The surface this antibody Fv covers on a bacterial DUF3368 domain-containing protein is mostly helical and joins two distant parts of the sequence. The heavy chain lies across helices near the C-terminus, while the light chain reaches from their edge to a patch formed by the N-terminal region. Every structure and outcome described here is a computational prediction, not a measurement.

Target sequence: MTDKGIVVNTSPWIALSICGQIPLLEKLYTDVCVPLHVKEEIMAGGRKSFGVYELETCEWVRIEKVHDIEKIKLLYELEQGEAEVIILAKEKGIQHVLIDEKIARLQAKVLGLKVIGTLGVLLMAKKKGLLNSIKPAIAKILGNGIWIRDEIVVGILQDAGEE

Starting design: VH: EVKLVESGGGLGQPGGSLRLSCATSGFDLGDHVMNWARQPPGKALEWLGFILQNTKVRTTEYSASVKGRFTISRDNSQGILYLQMNTLRAEDSATYYCARLFNPDDDYWGQGTSVTVSS VL: DVLMTQTPLSLPVSLGDQASISCRFSQSSLDFNIANFMEWYLQKSGQSPKLLIYKASIRFSGVPDRFSGSGSGTDFTLKISRVEAEDLGVYYCFQSYGESFTFGGGTKLEIK

Here is the predicted structure of the unmutated complex.
């Protein structure tokens, strides 16, 4: 399992916290990394915000600093957290990134990274028998005001057999 | 101002059916996850199920106590949420609530409608 | 499904007393924050439930500061520092963690 690493962005971390599914990351991946800037974005919400407790208490999450600042600047269309996810993955030889934002996902793919989104993590977890249903998680994410395009929700539920 | 008003309760017979309505106002029904809950007389509240906010997909989930017997649906253009109750049982006697749940900016309850199931 | 045990079922008080209500989960885990999914409701006679506390400890808008919530892991507590007449009714904890959502059994706060 040493080749099953993932670098995680802010918004998927928060969404997984909203539905209580942060622990799935440890069950699906042996190396879970969060860039230092992404940690700072999550922590800026304060002690009671989603994602903060898990980031402070999960011993299996590595917080890593990106060293190649010049490559981050070349990704000028991305927010800093997204750029750090991509560059950290390249620096560490990690093939997977957890990113929900459309442009960041496309740029990660162009750079040869394998991209998964929040709903993809839920789907993979169900297919591996870690969840019986993904609908309650989706309901909590949507109910907390996170917008997801209808066709993505439909497609994921179809793939999960929960339409 | 957000309002939720249930109706359609009354007397039902075991094995029969009832349909409850929840008239919504002050928000676009299709943009929200909606829930039903109930409370038997003198007993605790029980969550029954939800319907997702996707206007093209009417995805629902149910508690084990009502799955296969109850169906949640909605008419987004009229702003009405429904609970179709089939194969009624005596234990379905309760006050029924529609609700928006999960966070404080989205936590609203109706006033409830009463259902009594007797032979 | 996560089983919640709410105690006591009945809590007789005098006005001005401190009251304490407990809600406990059947499972123990330190790897995730159940507190984010814990809410407390008050249901007065003839009324629908009203949200008091969300995320275990944050008061809903308009809730007096005599209400406080605390807890972590599997044990959660609602306290009322000085009970007033309008506080009487049935209190419920509620959890939205996991694949199904559950209310506690309720605690009736009533005058001795």
């Amino acid at each position: 399992m040493t080749d099953k690493g993932i670098v995680v962005n802010t918004s998927p971390w928060i969404a997984l916290s909203i539905c209580g599914q942060i622990p799935l990351l440890e069950k699906l991946y042996t190396d879970v990394c969060v860039p230092l800037h992404v940690k700072e974005e999550i922590m800026a919400g304060g002690r009671k915000s989603f994602g903060v407790y898990e980031l402070e208490t999960c011993e299996w999450v590595r917080i890593e600093k990106v060293h190649d600042i010049e490559k981050i600047k070349l990704l000028y269309e991305l927010e800093q957290g997204e750029a750090e996810v991509i560059i950290l993955a390249k620096e560490k030889g990690i093939q997977h990134v957890l990113i929900d934002e459309k442009i960041a996902r496309l740029q990660a793919k162009v750079l040869g990274l394998k991209v998964i989104g929040t709903l993809g993590v839920l789907l993979m977890a169900k297919k591996k028998g870690l969840l019986n249903s993904i609908k309650p998680a989706i309901a909590k994410i949507l109910g907390n005001g996170i917008w997801i395009r209808d066709e993505i929700v439909v497609g994921i539920l179809q793939d999960a057999g929960e339409e | 101002e957000v309002k939720l008003v249930e109706s359609g309760g009354g007397l039902g017979q075991p094995g029969g059916s009832l349909r409850l309505s929840c008239a919504t106002s002050g928000f676009d029904l299709g943009d929200h996850v909606m829930n039903w809950a109930r409370q038997p007389p003198g007993k605790a509240l029980e969550w029954l199920g939800f319907i997702l906010q996707n206007t093209k997909v009417r995805t629902t989930e149910y508690s084990a106590s009502v799955k296969g017997r109850f169906t949640i649906s909605r008419d987004n253009s009229q702003g009405i949420l429904y609970l179709q109750m089939n194969t009624l049982r005596a234990e379905d006697s309760a006050t029924y609530y529609c609700a928006r749940l999960f966070n404080p900016d989205d936590d609203y309850w109706g006033q409830g409608t009463s259902v009594t199931v007797s032979s | 499904d996560v089983l919640m045990t709410q105690t006591p079922l009945s809590l007789p008080v005098s006005l001005g007393d401190q009251a304490s209500i407990s809600c406990r989960f059947s499972q123990s885990s330190l790897d995730f924050n159940i507190a984010n999914f814990m809410e407390w409701y008050l249901q007065k006679s003839g009324q629908s439930p009203k949200l008091l506390i969300y995320k275990a400890s944050i008061r809903f808008s308009g809730v007096p500061d005599r209400f406080s919530g605390s807890g972590s892991g599997t044990d959660f507590t609602l306290k009322i520092s000085r009970v007033e007449a309008e506080d009487l009714g049935v209190y419920y904890c509620f959890q939205s963690y996991g694949e199904s959502f559950t209310f506690g059994g309720g605690t009736k706060l009533e005058i001795k």

Numbering is sequential along each chain. Binder residues are labelled heavy or light, and unlabelled residues belong to the target. At the start, heavy V33, F50 and L52 cover the helix running through K135, A139 and L142, while the light chain meets I18, G20, K48, F50 and K140. Each variant is built on and compared with the template, the best design so far.

The first variant combines heavy L52M with light N33F, N36F and Y97T. The original residues rest against A139, Y53, F50 and G20, respectively. The modelled interface deteriorates sharply. Both new phenylalanines reach Y53 and E54, and the methionine meets K135 and I138, but the pose shifts and heavy N54 loses a hydrogen bond to D150. The added bulk may unseat the binder, though no single change can be blamed.

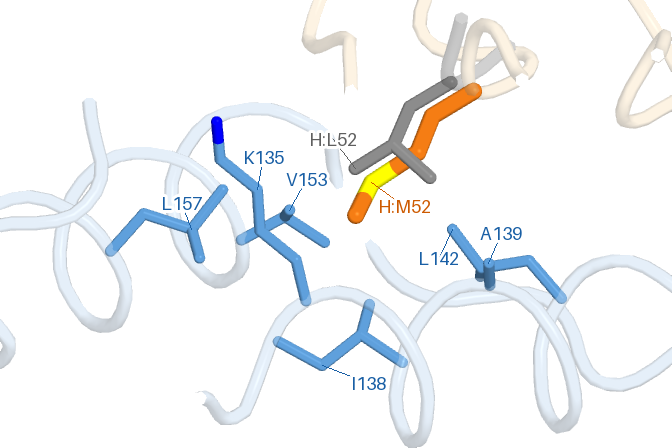
Heavy L52M near K135, I138 and A139, with the old side chain gray, the new one orange and target residues blue. In every panel, a dashed line is a polar contact in that particular model; the text counts only contacts that most of the models share.

Heavy N54Y and K56Y come with light I58E and E99T. In the template, heavy N54 hydrogen-bonds to D150, heavy K56 grazes it, light I58 lies against K48, and light E99 hydrogen-bonds to N132 and the S133 backbone. This variant is far inferior by the score. Light E58 forms a salt bridge with K48 and heavy Y54 reaches L142, V153 and the I148 backbone, but the hydrogen bonds to D150, N132 and S133 disappear. Those losses may outweigh the gains.

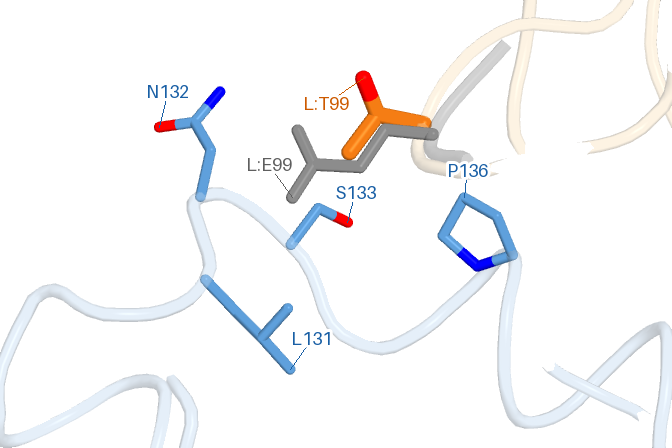
Light E99T beside N132, S133 and P136.

Heavy N103E changes a CDR-H3 residue that only brushes G143 and N144. The modelled interaction gets much weaker. No reliable pose emerges, so contacts cannot explain the result. A negative charge may be unwelcome beside this uncharged end of the helix.

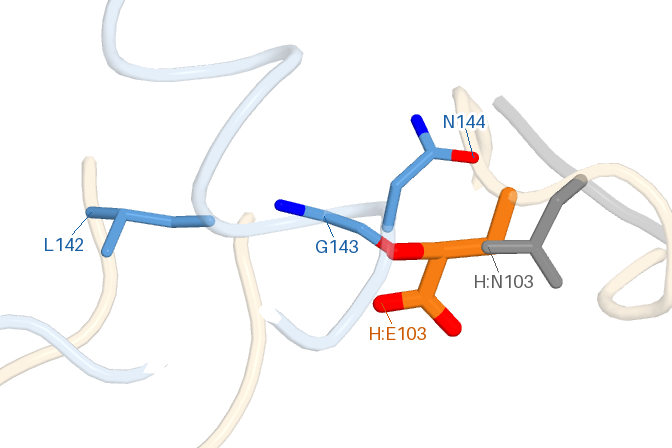
Heavy N103E near L142, G143 and N144.

Heavy D107L replaces a CDR-H3 aspartate that has no lasting contact with the target. The modelled interface improves, and this variant becomes the template. The leucine makes no steady contact either, so the benefit is presumably indirect, perhaps through loop shape or the removal of a charge.

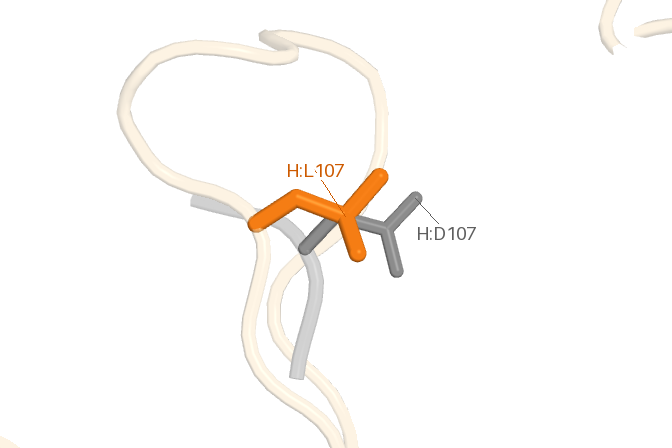
Heavy D107L, with no target residue close enough to draw.

Heavy Q53R alters a CDR-H2 residue that leans on L142. The score is essentially unchanged, and the template stays. The arginine keeps that contact, hydrogen-bonds to the I148 backbone and forms a salt bridge with D150. The cost of ordering and desolvating a long, charged side chain may cancel these gains.

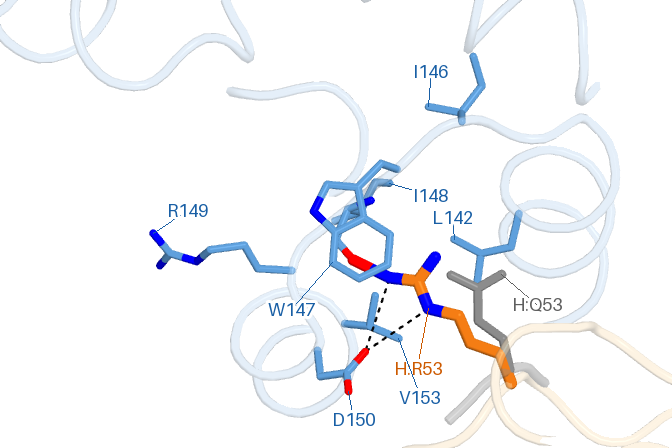
Heavy Q53R among L142, I148 and D150.

Light F32S removes a CDR-L1 ring that touches P23 in the starting design but has no steady partner in the template. The modelled interaction holds about level, and the change is not kept. The serine skims G20 and P23, and heavy E61 loses a salt bridge with K135. The ring appears dispensable.

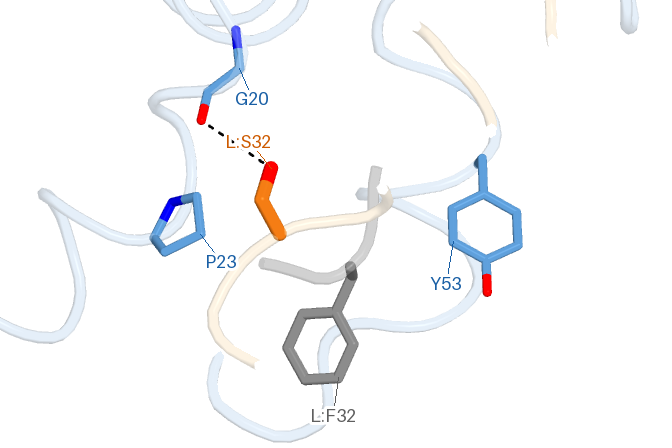
Light F32S near G20, P23 and Y53.

Heavy T59D, L101Y and F102W are joined by light K55I. Heavy T59 sits against K135 and L157, heavy L101 and F102 lightly touch the surface around G143, and light K55 contacts F50 and hydrogen-bonds to the K48 backbone. The modelled interface deteriorates severely. With no dependable pose, the cause stays open. Charge beside L157, crowding in CDR-H3 and loss of the lysine's bond are all plausible.

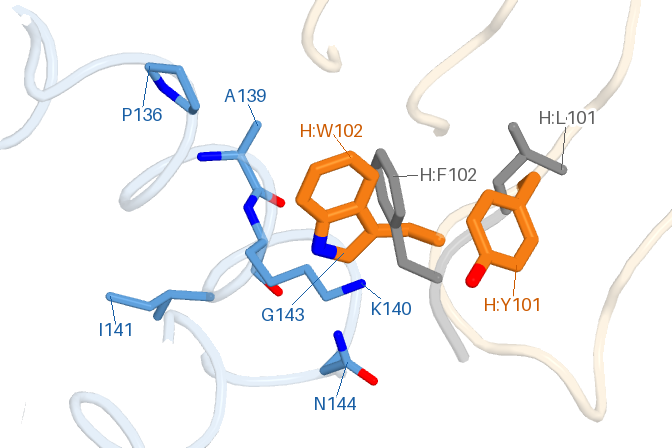
Heavy F102W and L101Y near A139, K140, G143 and N144.

Heavy Q53R returns with heavy V57L, heavy D106F and light F37H. Heavy Q53 touches L142, heavy V57 and D106 lack stable contacts, and light F37 covers I18, C19 and G20. The variant is superior by the score, and all four changes enter the template. Light H37 hydrogen-bonds to K140 and the S17 backbone while still touching I18, and light S96 gains a further bond to K140. Heavy L57 reaches V154, L157 and E163, heavy R53 again engages I148 and D150, and heavy F106 finds no steady partner. Since the arginine alone is neutral, the gain probably depends on the other changes or on the combination.

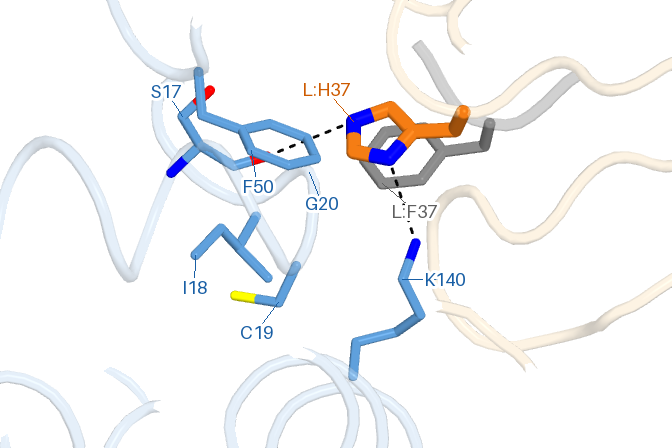
Light F37H beside S17, I18 and K140.

The next variant carries heavy K56Y, T59Q, F102H and N103D. Heavy K56 contacts V154, heavy T59 spans K135 and L157, heavy F102 meets K140, and heavy N103 meets N144. The modelled interaction gets far weaker. Most of these partners are retained, but heavy Q59 lets go of K135, and neighbouring CDR-H2 residues lose contacts with I138, V154 and L157. That loosening may contribute, as may another acidic side chain at heavy position 103.

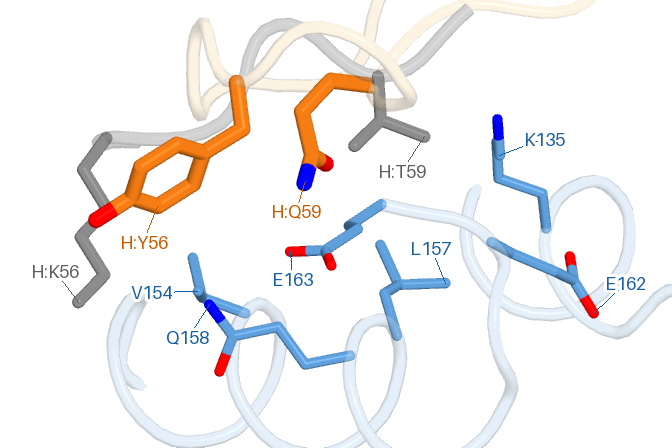
Heavy T59Q and K56Y near K135, V154 and L157.

Heavy F50Y, F102W and N103H are combined with light N33D. Heavy F50 lies over K135, P136 and A139, heavy F102 and N103 touch K140 and N144 respectively, and light N33 contacts Y53 and hydrogen-bonds to E54. By the score, the result is greatly inferior. The tryptophan spreads onto A139 and G143 and the histidine stays on N144, but heavy Y50 and light F101 both lose P136. Light D33 bonds to Y53 instead of E54, whose charge may repel it. The larger rings may also disturb the fit against the helix.

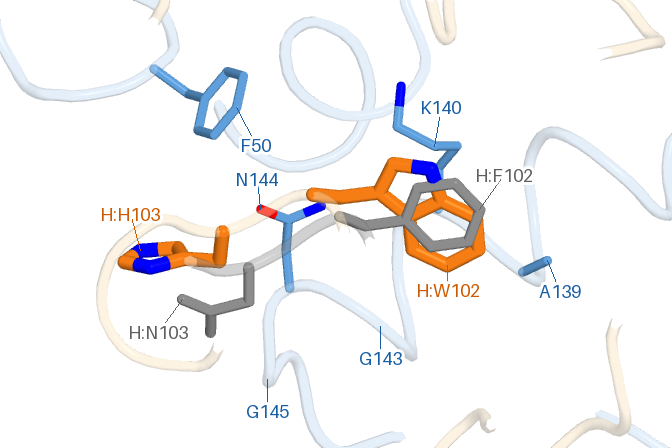
Heavy F102W and N103H around A139, K140, G143 and N144.

Heavy L101Y is now made alone, at a residue that just grazes G143. The modelled interface deteriorates markedly. The tyrosine gets no better hold on G143, and although some contacts appear elsewhere, light S96 loses its backbone hydrogen bond to K140. The ring may disturb how the two chains meet around that lysine.

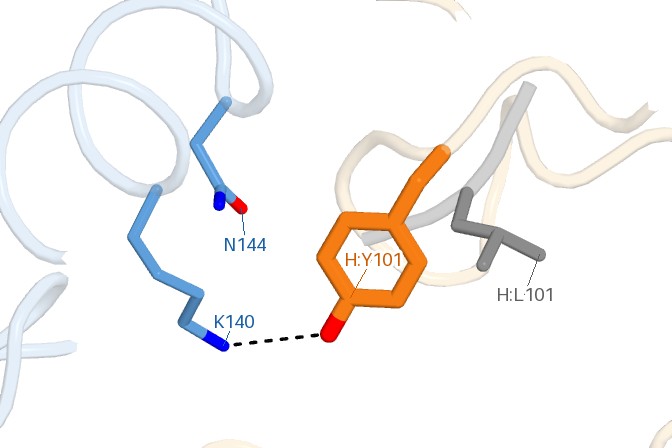
Heavy L101Y near K140 and N144.

Heavy F50L accompanies light H37F, G98I and F101L. Heavy F50 covers K135, P136 and A139, light H37 bonds to S17 and K140, light G98 brushes P136, and light F101 rests on P136 and K140. The modelled interaction becomes much weaker. Heavy L50 keeps only A139, light L101 has no steady contact, and light I98 merely skims K140. Light F37 regains C19 and G20 but cannot make the histidine's hydrogen bonds. A looser grip on P136 and K140 is the likely shared cost.

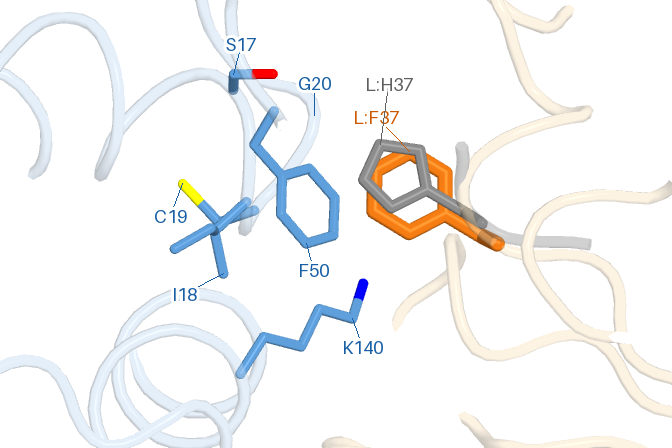
Light H37F beside S17, I18, C19, G20 and K140.

Heavy N54G and L57I are made with light D31N and F32S. Heavy N54 now hardly reaches D150, heavy L57 contacts V154, L157 and E163, light D31 touches P23, and light F32 touches Y53. The modelled interface improves, and all four changes carry forward. Heavy I57 settles against D150, V153 and V154, while the other three new residues make only glancing contacts. The heavy T55 backbone gains a hydrogen bond to D150, and heavy N103 gains one to the N144 backbone. Glycine may let CDR-H2 turn more comfortably, but its effect is not isolated.

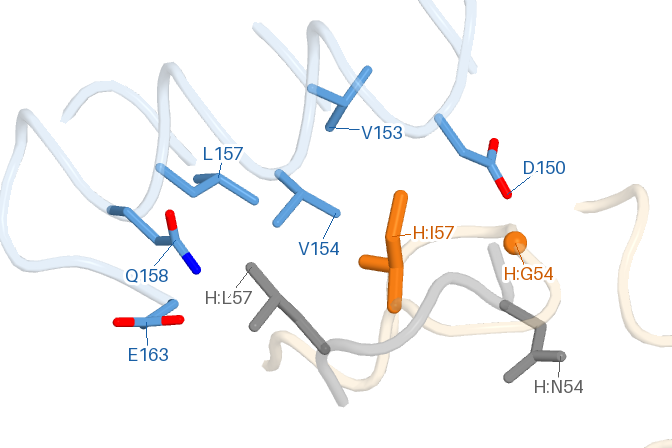
Heavy L57I and N54G near D150, V153 and V154.

Heavy T55N changes the residue whose backbone now bonds to D150. The modelled interface is about as good as before, so the template stands. Asparagine makes the same bond, as might be expected of a main-chain contact.

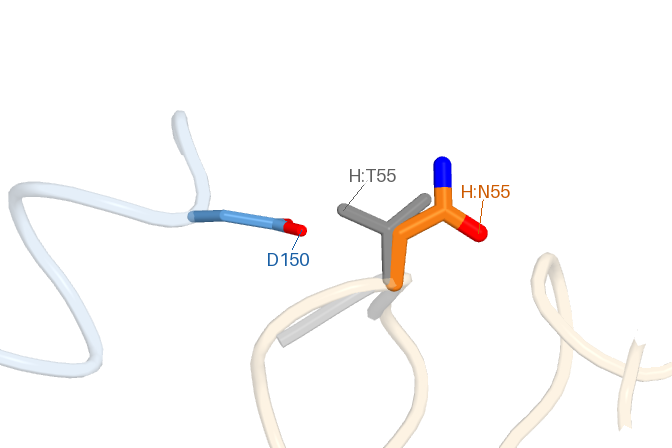
Heavy T55N beside D150.

The best design carries heavy Q53R, N54G, V57I, D106F and D107L with light D31N, F32S and F37H. It is far superior to the start by the score, and its interface is predicted with confidence.

Final design: VH: EVKLVESGGGLGQPGGSLRLSCATSGFDLGDHVMNWARQPPGKALEWLGFILRGTKIRTTEYSASVKGRFTISRDNSQGILYLQMNTLRAEDSATYYCARLFNPDFLYWGQGTSVTVSS VL: DVLMTQTPLSLPVSLGDQASISCRFSQSSLNSNIANHMEWYLQKSGQSPKLLIYKASIRFSGVPDRFSGSGSGTDFTLKISRVEAEDLGVYYCFQSYGESFTFGGGTKLEIK

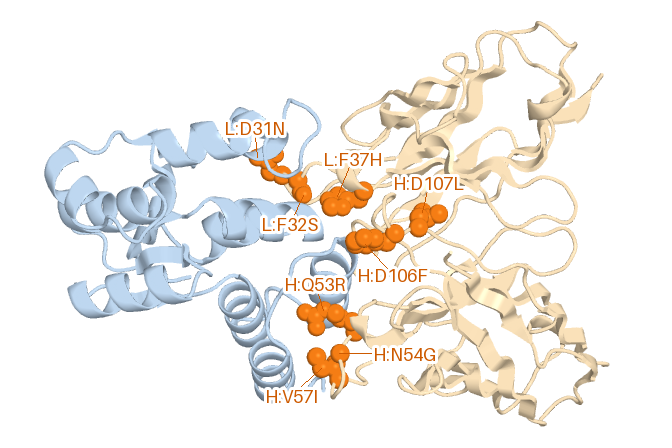
The whole final complex, with the target pale blue, the binder pale orange and side chains that differ from the start as orange spheres.

The predictions favor a binder centred on the helix from K135 to N144. Phenylalanines at heavy 50, heavy 102 and light 101 cover it, heavy T59 and E61 meet K135, and light H37 and S96 hydrogen-bond to K140. On one flank, the favored CDR-H2 offers an aliphatic side chain at heavy 57 to V153 and V154, with glycine at heavy 54 and both arginine and backbone contacts to D150. Elsewhere, light K55 and E99 keep polar contacts with K48 and N132. Most of these preferences come from grouped changes and remain tentative for any one position.

Single changes give firmer guidance. The predictions favor leucine over aspartate at heavy 107, tolerate serine at light 32 and asparagine at heavy 55, and strongly disfavor tyrosine at heavy 101 and glutamate at heavy 103. They also argue against combinations that add bulky rings or new contacts at the expense of the existing hold on K135, P136, K140 and D150.